Researcher: The target is a bacterial thioesterase domain-containing protein: MSSPLGGRLEYDLQKIVEGWGGERQRPEALIVGFHTQGTLPPLYWCCQGRDELLPLVELMGVERPIYAMRSLSQLVKRPQRDNPALAARYVDEILQLQPEGPYYVGGFSEGGRIAHH

The starting antibody Fv is: VH: EVQLVQSGAEVKKPGESLKISCKGSGYRFDFFSIGWVRQMPGKGLEWMGVIDPEDSYIRYSPSFQGQVTISADKSISTAYLQWSSLKASDTAMYYCAREDDIDPPELDTEDIEVWGKGTTVTVSS VL: QSVLTQPPSASGTPGQRVTISCSGSSSNIGSNYVYWYQQLPGTAPKLFIYRNNQRPSGVPDRFSGSKSGTSASLAISGLRSEDEADYYCAAWDSSLDVSVFGTGTKVTVL

This is the structural model for those sequences.
């Protein structure tokens, strides 16, 4: 994880997650929160878009916070170039939201990388 | 307005060096790659290679590897194509084009691909 | 160099439909978006189709693109004299890490 996230990729990811709704900790955050006042342990979800995300948020109810982030699926030409930097950025944002575990992580491919922590 | 402005036509002799330029304006130059395309007289389009100005990543088509040098100076939003020793077979039109490494289906990409008008290079003995 | 295969020419009379094929492989057309360019004589190529079947603003809706497997097609319905040009398909090749152009098709309006 030596390289920072590319400027264009960061810009597009910010625009994509802005379209999902939810709460961002900072304007530049790539993780967005739903039901963040819930008292159950939060779920961190890496997904391909709103169509997958919004049914999950509704299903899980208002008691469980959901923190959602975009996978690289169908997004870039060279995913191996961007995967390490994106995973590192998501880990950094998760640690700012929840400094210590346990962490409840789900979703496709990127979820496995995050679960190591 | 997004534009790529290429340097003017060149008439050269075999063995001479040449560096032609492609200046981008109206957009974040470091957000997009610049590709180079050759078109020999009466022939089709040939992709030569690409540079990402953000980190100077360069990829050449195998047919052009070692034949040309692609570079960029992002401080002046300019990409370059360079020959150390021109050949008559280098006579062609050379286009630069803005390339997109990221194409998210969620976003409307109204930033369409942009081409320069081309630089004619004539190498005659 | 790897290329996408197009017929060298296609023709029609005004008002007809013309289609142009573009044949590639699993590592380019089969895996990645197809783009189409129009090149009028003496000018730079202009993007006419992106993401297989999308038109930029200003491109007439009589131009349409499609993709199936490792092949793509550009259709021009209601052919007009100003459509006489060269047309190129293009796609990224994931295996070779290069962009590839089609061989080009000259469209003639009879």
């Amino acid at each position: 994880m030596s390289s920072p996230l590319g400027g264009r990729l960061e810009y597009d990811l910010q625009k994509i997650v802005e379209g999902w709704g939810g709460e961002r900790q900072r304007p530049e955050a790539l993780i967005v929160g739903f039901h963040t006042q819930g008292t159950l342990p939060p779920l961190y979800w890496c997904c391909q878009g709103r169509d997958e995300l919004l049914p999950l948020v509704e299903l899980m109810g208002v008691e469980r916070p959901i923190y959602a982030m975009r996978s690289l699926s169908q997004l870039v030409k060279r995913p191996q170039r961007d995967n390490p930097a994106l995973a590192a950025r998501y880990v950094d944002e998760i640690l700012q939201l929840q400094p210590e575990g346990p962490y409840y992580v789900g979703g496709f491919s990127e979820g496995g990388r995050i679960a190591h922590h | 307005e997004v534009q790529l402005v290429q340097s003017g036509a060149e008439v050269k002799k075999p063995g001479e060096s040449l560096k032609i330029s492609c200046k981008g304006s109206g957009y974040r130059f470091d957000f997009f790659s610049i590709g180079w395309v050759r078109q020999m007289p009466g022939k089709g389009l040939e992709w030569m290679g690409v540079i990402d100005p953000e980190d100077s990543y360069i990829r050449y088509s195998p047919s052009f590897q070692g034949q040309v040098t692609i570079s960029a100076d992002k401080s002046i939003s300019t990409a370059y194509l360079q020959w150390s020793s021109l050949k008559a077979s280098d006579t062609a039109m050379y286009y630069c084009a803005r390339e997109d490494d990221i194409d998210p289906p969620e976003l409307d990409t109204e930033d369409i691909e942009v081409w320069g008008k081309g630089t004619t290079v004539t190498v005659s003995s | 160099q790897s290329v996408l295969t197009q017929p060298p020419s296609a023709s029609g009379t005004p008002g007809q439909r013309v289609t142009i094929s573009c044949s590639g492989s699993s590592s380019n057309i089969g895996s990645n978006y197809v783009y189409w360019y129009q090149q009028l004589p003496g000018t730079a190529p202009k993007l006419f189709i992106y993401r297989n079947n999308q038109r930029p603003s200003g491109v007439p809706d009589r131009f349409s693109g499609s993709k199936s497997g490792t092949s793509a097609s550009l259709a021009i319905s209601g052919l007009r004299s100003e459509d006489e040009a060269d047309y190129y398909c293009a796609a990224w090749d994931s295996s070779l890490d290069v962009s590839v152009f089609g061989t080009g098709t000259k469209v003639t309006v009879l």

Modeller: All structures and binding effects here are a model's predictions, not measurements.

Researcher: Is binding worse or better with H:D52N, H:D101A and H:D103E?

Modeller: Predicted to be worse. I number each chain sequentially, with H: for heavy, L: for light and no prefix for the target. In CDR-H2, H:N52 only rests against R81, where aspartate formed a salt bridge. In CDR-H3, H:A101 loses the R78 salt bridge and K77 backbone hydrogen bond, and H:E103 loses the L75 backbone bond. Removing acids from this basic patch plausibly contributes.

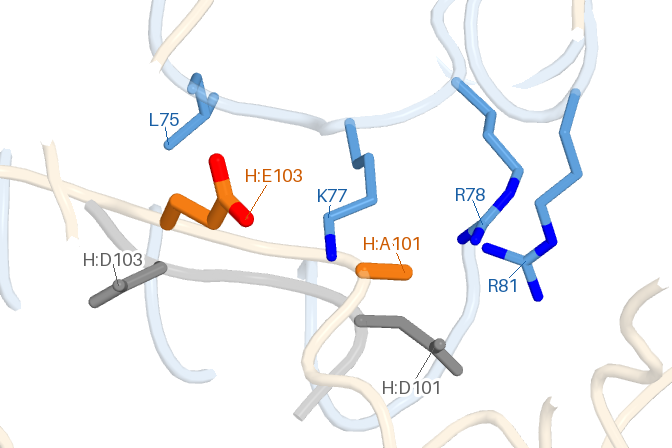
H:D101A and H:D103E near L75, K77, R78 and R81, with old side chains gray, new ones orange and target residues blue. These views use one predicted model apiece and draw its polar contacts as dashes; some don't hold up in repeat predictions, and the text doesn't count them.

Researcher: My colleague thinks H:E54D, H:D55E and H:P105N bind more poorly than the incumbent. Is that true?

Modeller: Yes, the prediction agrees. H:E54 lay against G6 and hydrogen-bonded to the G7 backbone, H:D55 paired with R81, and H:P105 grazed R70 and Q74. The variant has no reliable pose, so the cause is unclear.

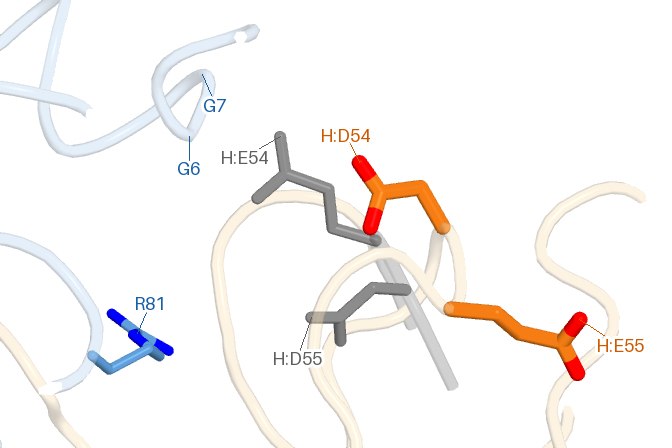
H:E54D and H:D55E near G6, G7 and R81.

Researcher: Following H:F31H and H:D101Q, how does binding compare?

Modeller: It is modelled as worse. In CDR-H1, phenylalanine covered G7, R8 and Y11; the smaller, more polar histidine reaches only R8. Neutral H:Q101 keeps the K77 backbone bond but loses the R78 salt bridge. Either loss could matter.

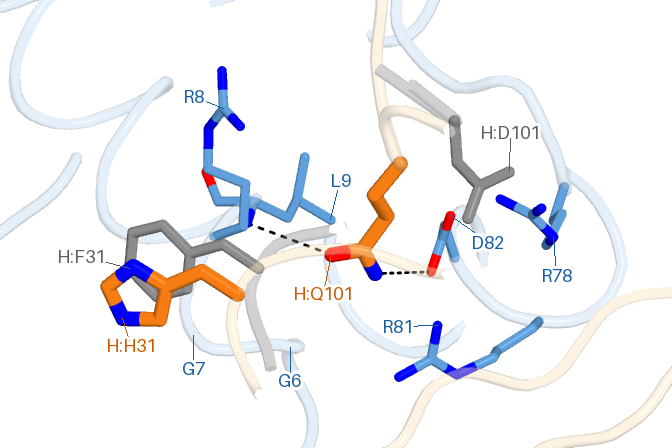
H:F31H and H:D101Q near G7, R8 and R78.

Researcher: Might H:I102T with H:D103N bind more poorly?

Modeller: No, predicted binding is similar, so the starting design stays. H:T102 gives up isoleucine's R8 contacts but retains L9 and hydrogen-bonds to D12, perhaps an even trade. H:N103 preserves the backbone bond to L75.

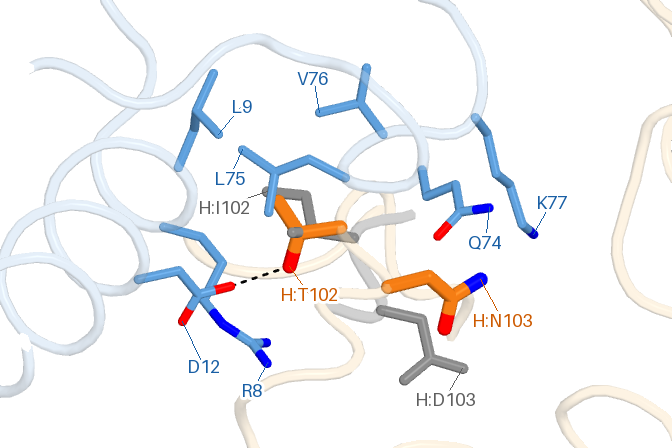
H:I102T and H:D103N near R8, L9, D12 and L75.

Researcher: What's L:W92D likely to do?

Modeller: Likely enhance binding, making this the incumbent. The CDR-L3 tryptophan lay against K77 and R78, while aspartate makes no lasting contact. Instead, H:D52 gains salt bridges to both as H:D101 lets go of them. Any benefit seems indirect, through this rearrangement.

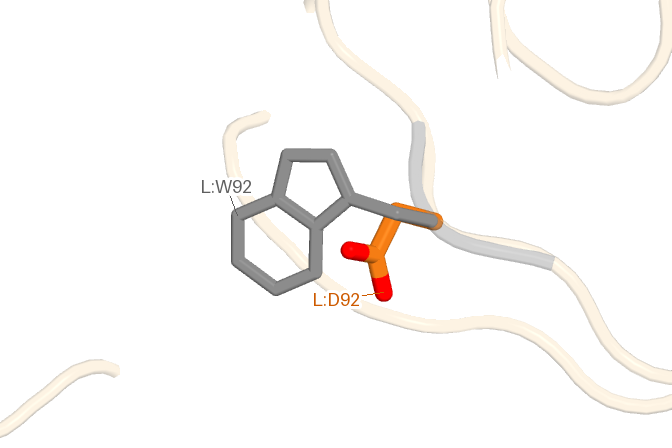
L:W92D, with the old binder overlaid on the new pose and no target residue close enough to draw.

Researcher: Is binding worse or better with H:F31W and H:D52Y?

Modeller: Better in the model, and both carry forward. H:W31 sits against R8 and Y11, dropping the G7 and K77 contacts. H:Y52 trades salt bridges with K77 and R78 for packing on R78 and R81 and a hydrogen bond to R78, which also pairs with H:E99. Aromatic rings suit arginine's flat face, though neither mutation is isolated.

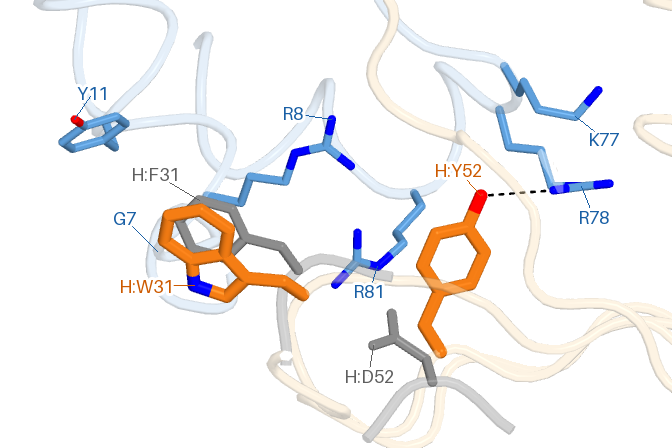
H:F31W and H:D52Y near R8, Y11, R78 and R81.

Researcher: My colleague expects poorer binding from H:P104A, H:L107A and L:D92Y. Do you agree?

Modeller: Yes, that is the prediction. In CDR-H3, H:A104 keeps L75 but loses I16, and H:A107 only skims a helix where leucine covered D12, K15 and I16. L:Y92 rests on R78, giving up the K77 salt bridge that aspartate had acquired in the incumbent. Lost hydrophobic cover may contribute.

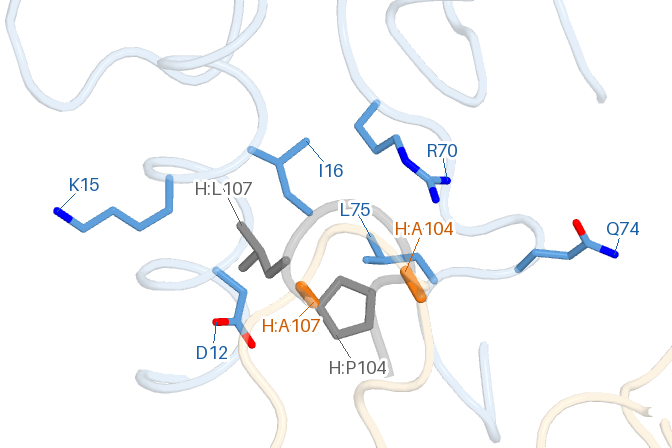
H:P104A and H:L107A near D12, K15, I16 and L75.

Researcher: Following H:I102E, H:P104F and H:T109Y, how does the binder compare?

Modeller: It is predicted to bind better and becomes the incumbent. Proline touched I16 and L75; H:F104 also reaches L9, L13, R70, L72 and V76, apparently filling a largely hydrophobic pocket. H:E102 exchanges L9 packing for an R8 salt bridge, but sits near like-charged D12. H:Y109 brushes R8, where threonine made no stable contact. The phenylalanine looks influential, but it changes in company.

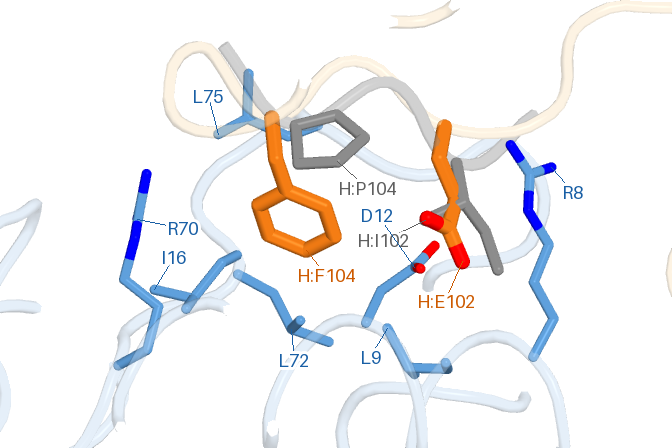
H:P104F and H:I102E near R8, L9, D12, I16, L72 and L75.

Researcher: Might H:F32K, H:Y52R and H:D103E weaken binding?

Modeller: Yes, far poorer binding is expected, and the pose shifts. Aromatic packing on R8 and R78 gives way to like charges, with H:K32 near R8 and H:R52 near R81, although H:R52 also pairs with D82. H:E103 loses the L75 backbone bond and approaches acidic D82. Repulsion is a plausible cause.

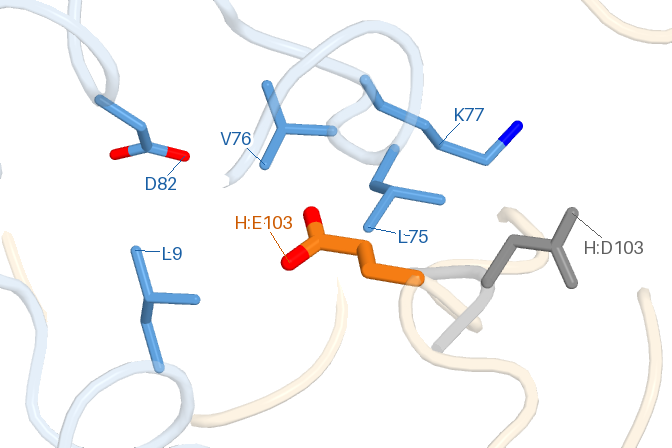
H:D103E near L75, V76, K77 and D82.

Researcher: What are H:E102I, L:D92W and L:D97E likely to do?

Modeller: Likely improve binding, and all carry forward. H:I102 gives up the R8 salt bridge but packs on R8 and L9, and removes the charge beside D12. L:W92 leans on K77 instead of pairing with it, while H:E99 gains a K77 salt bridge. Neither acid at L:97 makes persistent contact, so its role is unexplained.

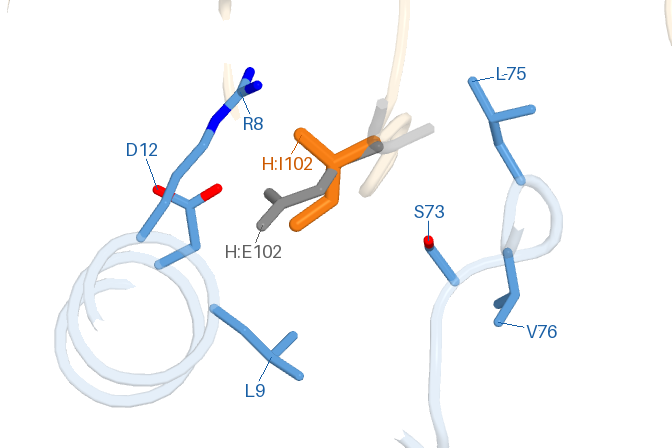
H:E102I near R8, L9 and D12.

Researcher: Is binding worse or better with H:F32W, H:Y57H and H:D100S?

Modeller: Worse, by prediction. H:W32 and H:H57 retain their predecessors' packing on R8 and R78, respectively. H:S100 keeps the K77 backbone bond and hydrogen-bonds to R8, but leaves L75. The salt bridges from H:E99 and H:D101 to K77 disappear, which may outweigh the new pairing of H:D101 with R8.

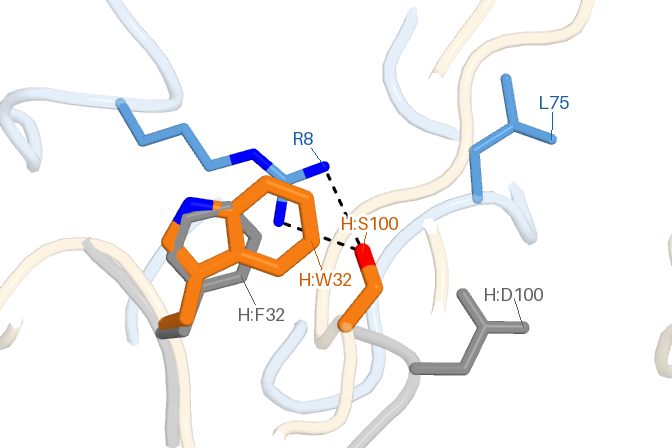
H:D100S and H:F32W near R8 and L75.

Researcher: My colleague suspects H:I102V, H:F104V and H:Y109G bind more poorly. Your opinion?

Modeller: The model agrees, by a large margin. Both valines touch only L75, leaving the R8 and L9 contacts of H:I102 and the pocket around H:F104 behind. Glycine loses the packing and hydrogen bond that H:Y109 makes with D12 in the incumbent. These side chains seem too small together.

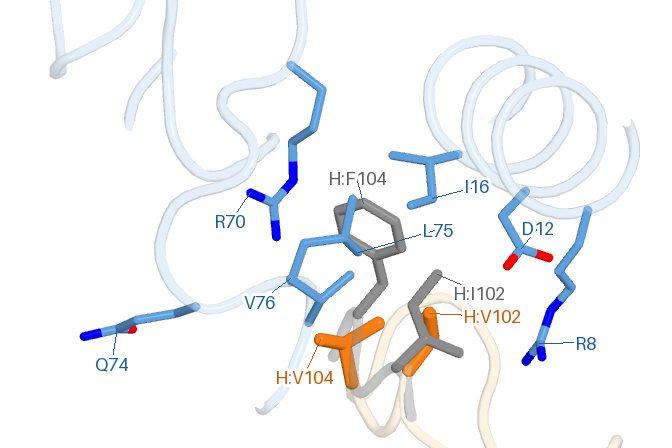
H:F104V and H:I102V near R8, I16, R70 and L75.

Researcher: Following H:F104L and H:P105L, how does binding compare?

Modeller: It is computed to be far worse, with no dependable pose. Leucine may fill the pocket less well than phenylalanine. H:P105 only grazed R70 but could shape the loop, as both variants replacing it lack a convincing pose. Both explanations are tentative.

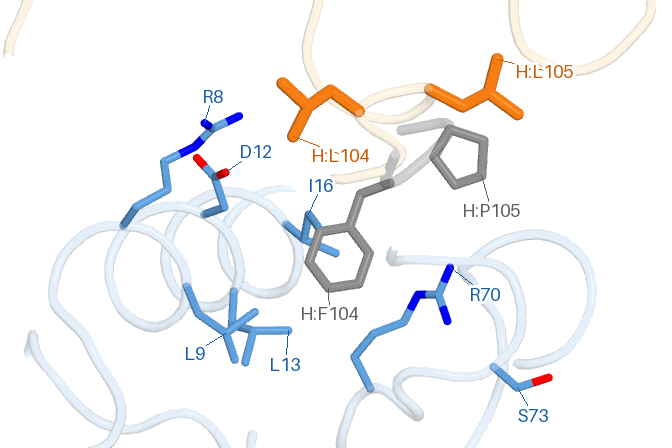
H:F104L and H:P105L near L9, L13, I16 and R70.

Researcher: Might H:W31Y bind more poorly?

Modeller: No, predicted binding is comparable, and tryptophan stays. Tyrosine covers G7, R8 and Y11 just as tryptophan does in the incumbent, suggesting either ring suits this helix surface.

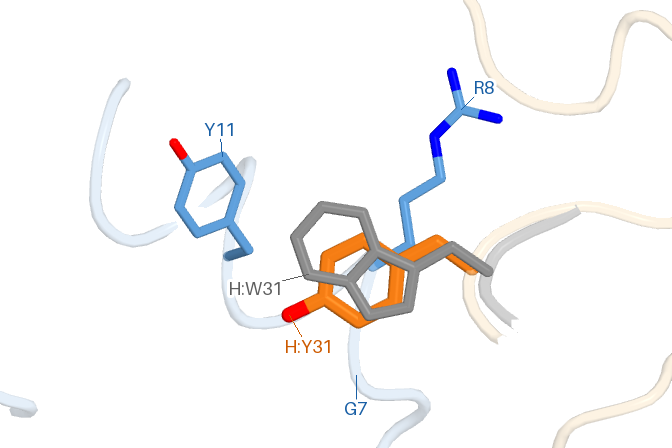
H:W31Y near G7, R8 and Y11.

Researcher: What's L:W92D likely to do in this incumbent?

Modeller: Likely diminish binding. Aspartate replaces packing on K77 with a salt bridge, but H:D100 leaves L75, and H:D103 loses hydrogen bonds to S73 and Q74, even as backbone bonds to L75 and K77 return. The same mutation was favored earlier, so its effect probably depends on how the heavy-chain loops sit.

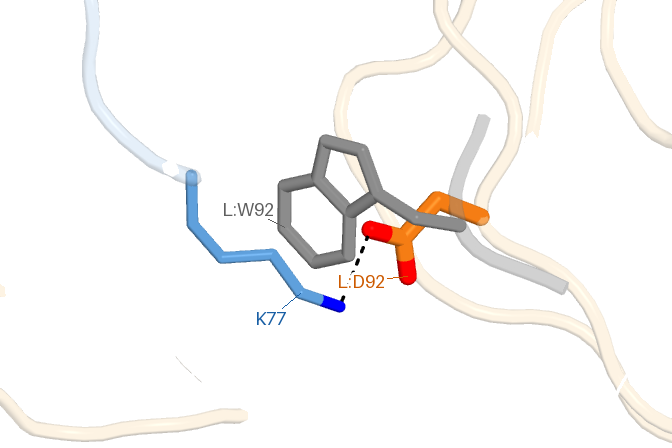
L:W92D beside K77.

Researcher: Is binding worse or better with H:D100S, H:D103E and H:Y109W?

Modeller: Far worse in the prediction. H:S100 again trades L75 for R8, and the K77 salt bridges from H:E99 and H:D101 vanish. The longer H:E103 only skims L75, losing aspartate's hydrogen bonds to S73 and the Q74 and L75 backbone. H:W109 rests on Y11, without tyrosine's bond to D12. The combined disruption probably explains the drop.

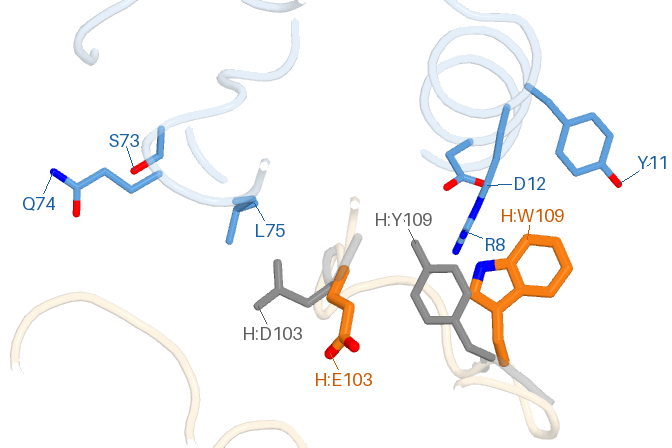
H:D103E and H:Y109W near Y11, D12, S73, Q74 and L75.

Researcher: Which design comes out best overall?

Modeller: The incumbent, carrying H:F31W, H:D52Y, H:P104F, H:T109Y and L:D97E. It has a confidently modelled interface and is predicted to bind far better than the start: VH: EVQLVQSGAEVKKPGESLKISCKGSGYRFDWFSIGWVRQMPGKGLEWMGVIYPEDSYIRYSPSFQGQVTISADKSISTAYLQWSSLKASDTAMYYCAREDDIDFPELDYEDIEVWGKGTTVTVSS VL: QSVLTQPPSASGTPGQRVTISCSGSSSNIGSNYVYWYQQLPGTAPKLFIYRNNQRPSGVPDRFSGSKSGTSASLAISGLRSEDEADYYCAAWDSSLEVSVFGTGTKVTVL

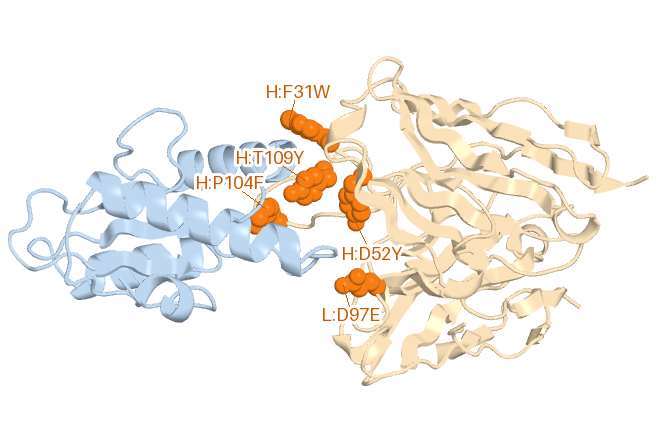
The final complex, with the target pale blue, the binder pale orange and side chains differing from the start as orange spheres.

Researcher: What does this target want from a binder?

Modeller: The predictions favor a hydrophobic CDR-H3 center, with H:F104 among L9, L13, I16 and L72, flanked by H:I102 on L9 and H:L107 on I16. They favor aromatics at H:31 and H:32 against R8, at H:52 and H:57 against R78, and tyrosine at H:109 bonding to D12. Acids meet the basic residues: H:E54 and H:D55 at R81, H:E99 and H:D101 at K77, and H:E106 at R70. A short polar side chain at H:103 suits the S73 to L75 loop, while the preference at L:92 depends on context, with tryptophan favored here.

They disfavor positive charges near R8 and R81, shrinking the hydrophobic center, replacing H:P105, serine at H:100 and glutamate at H:103. Most of these preferences come from combined mutations, so individual contributions remain inferences.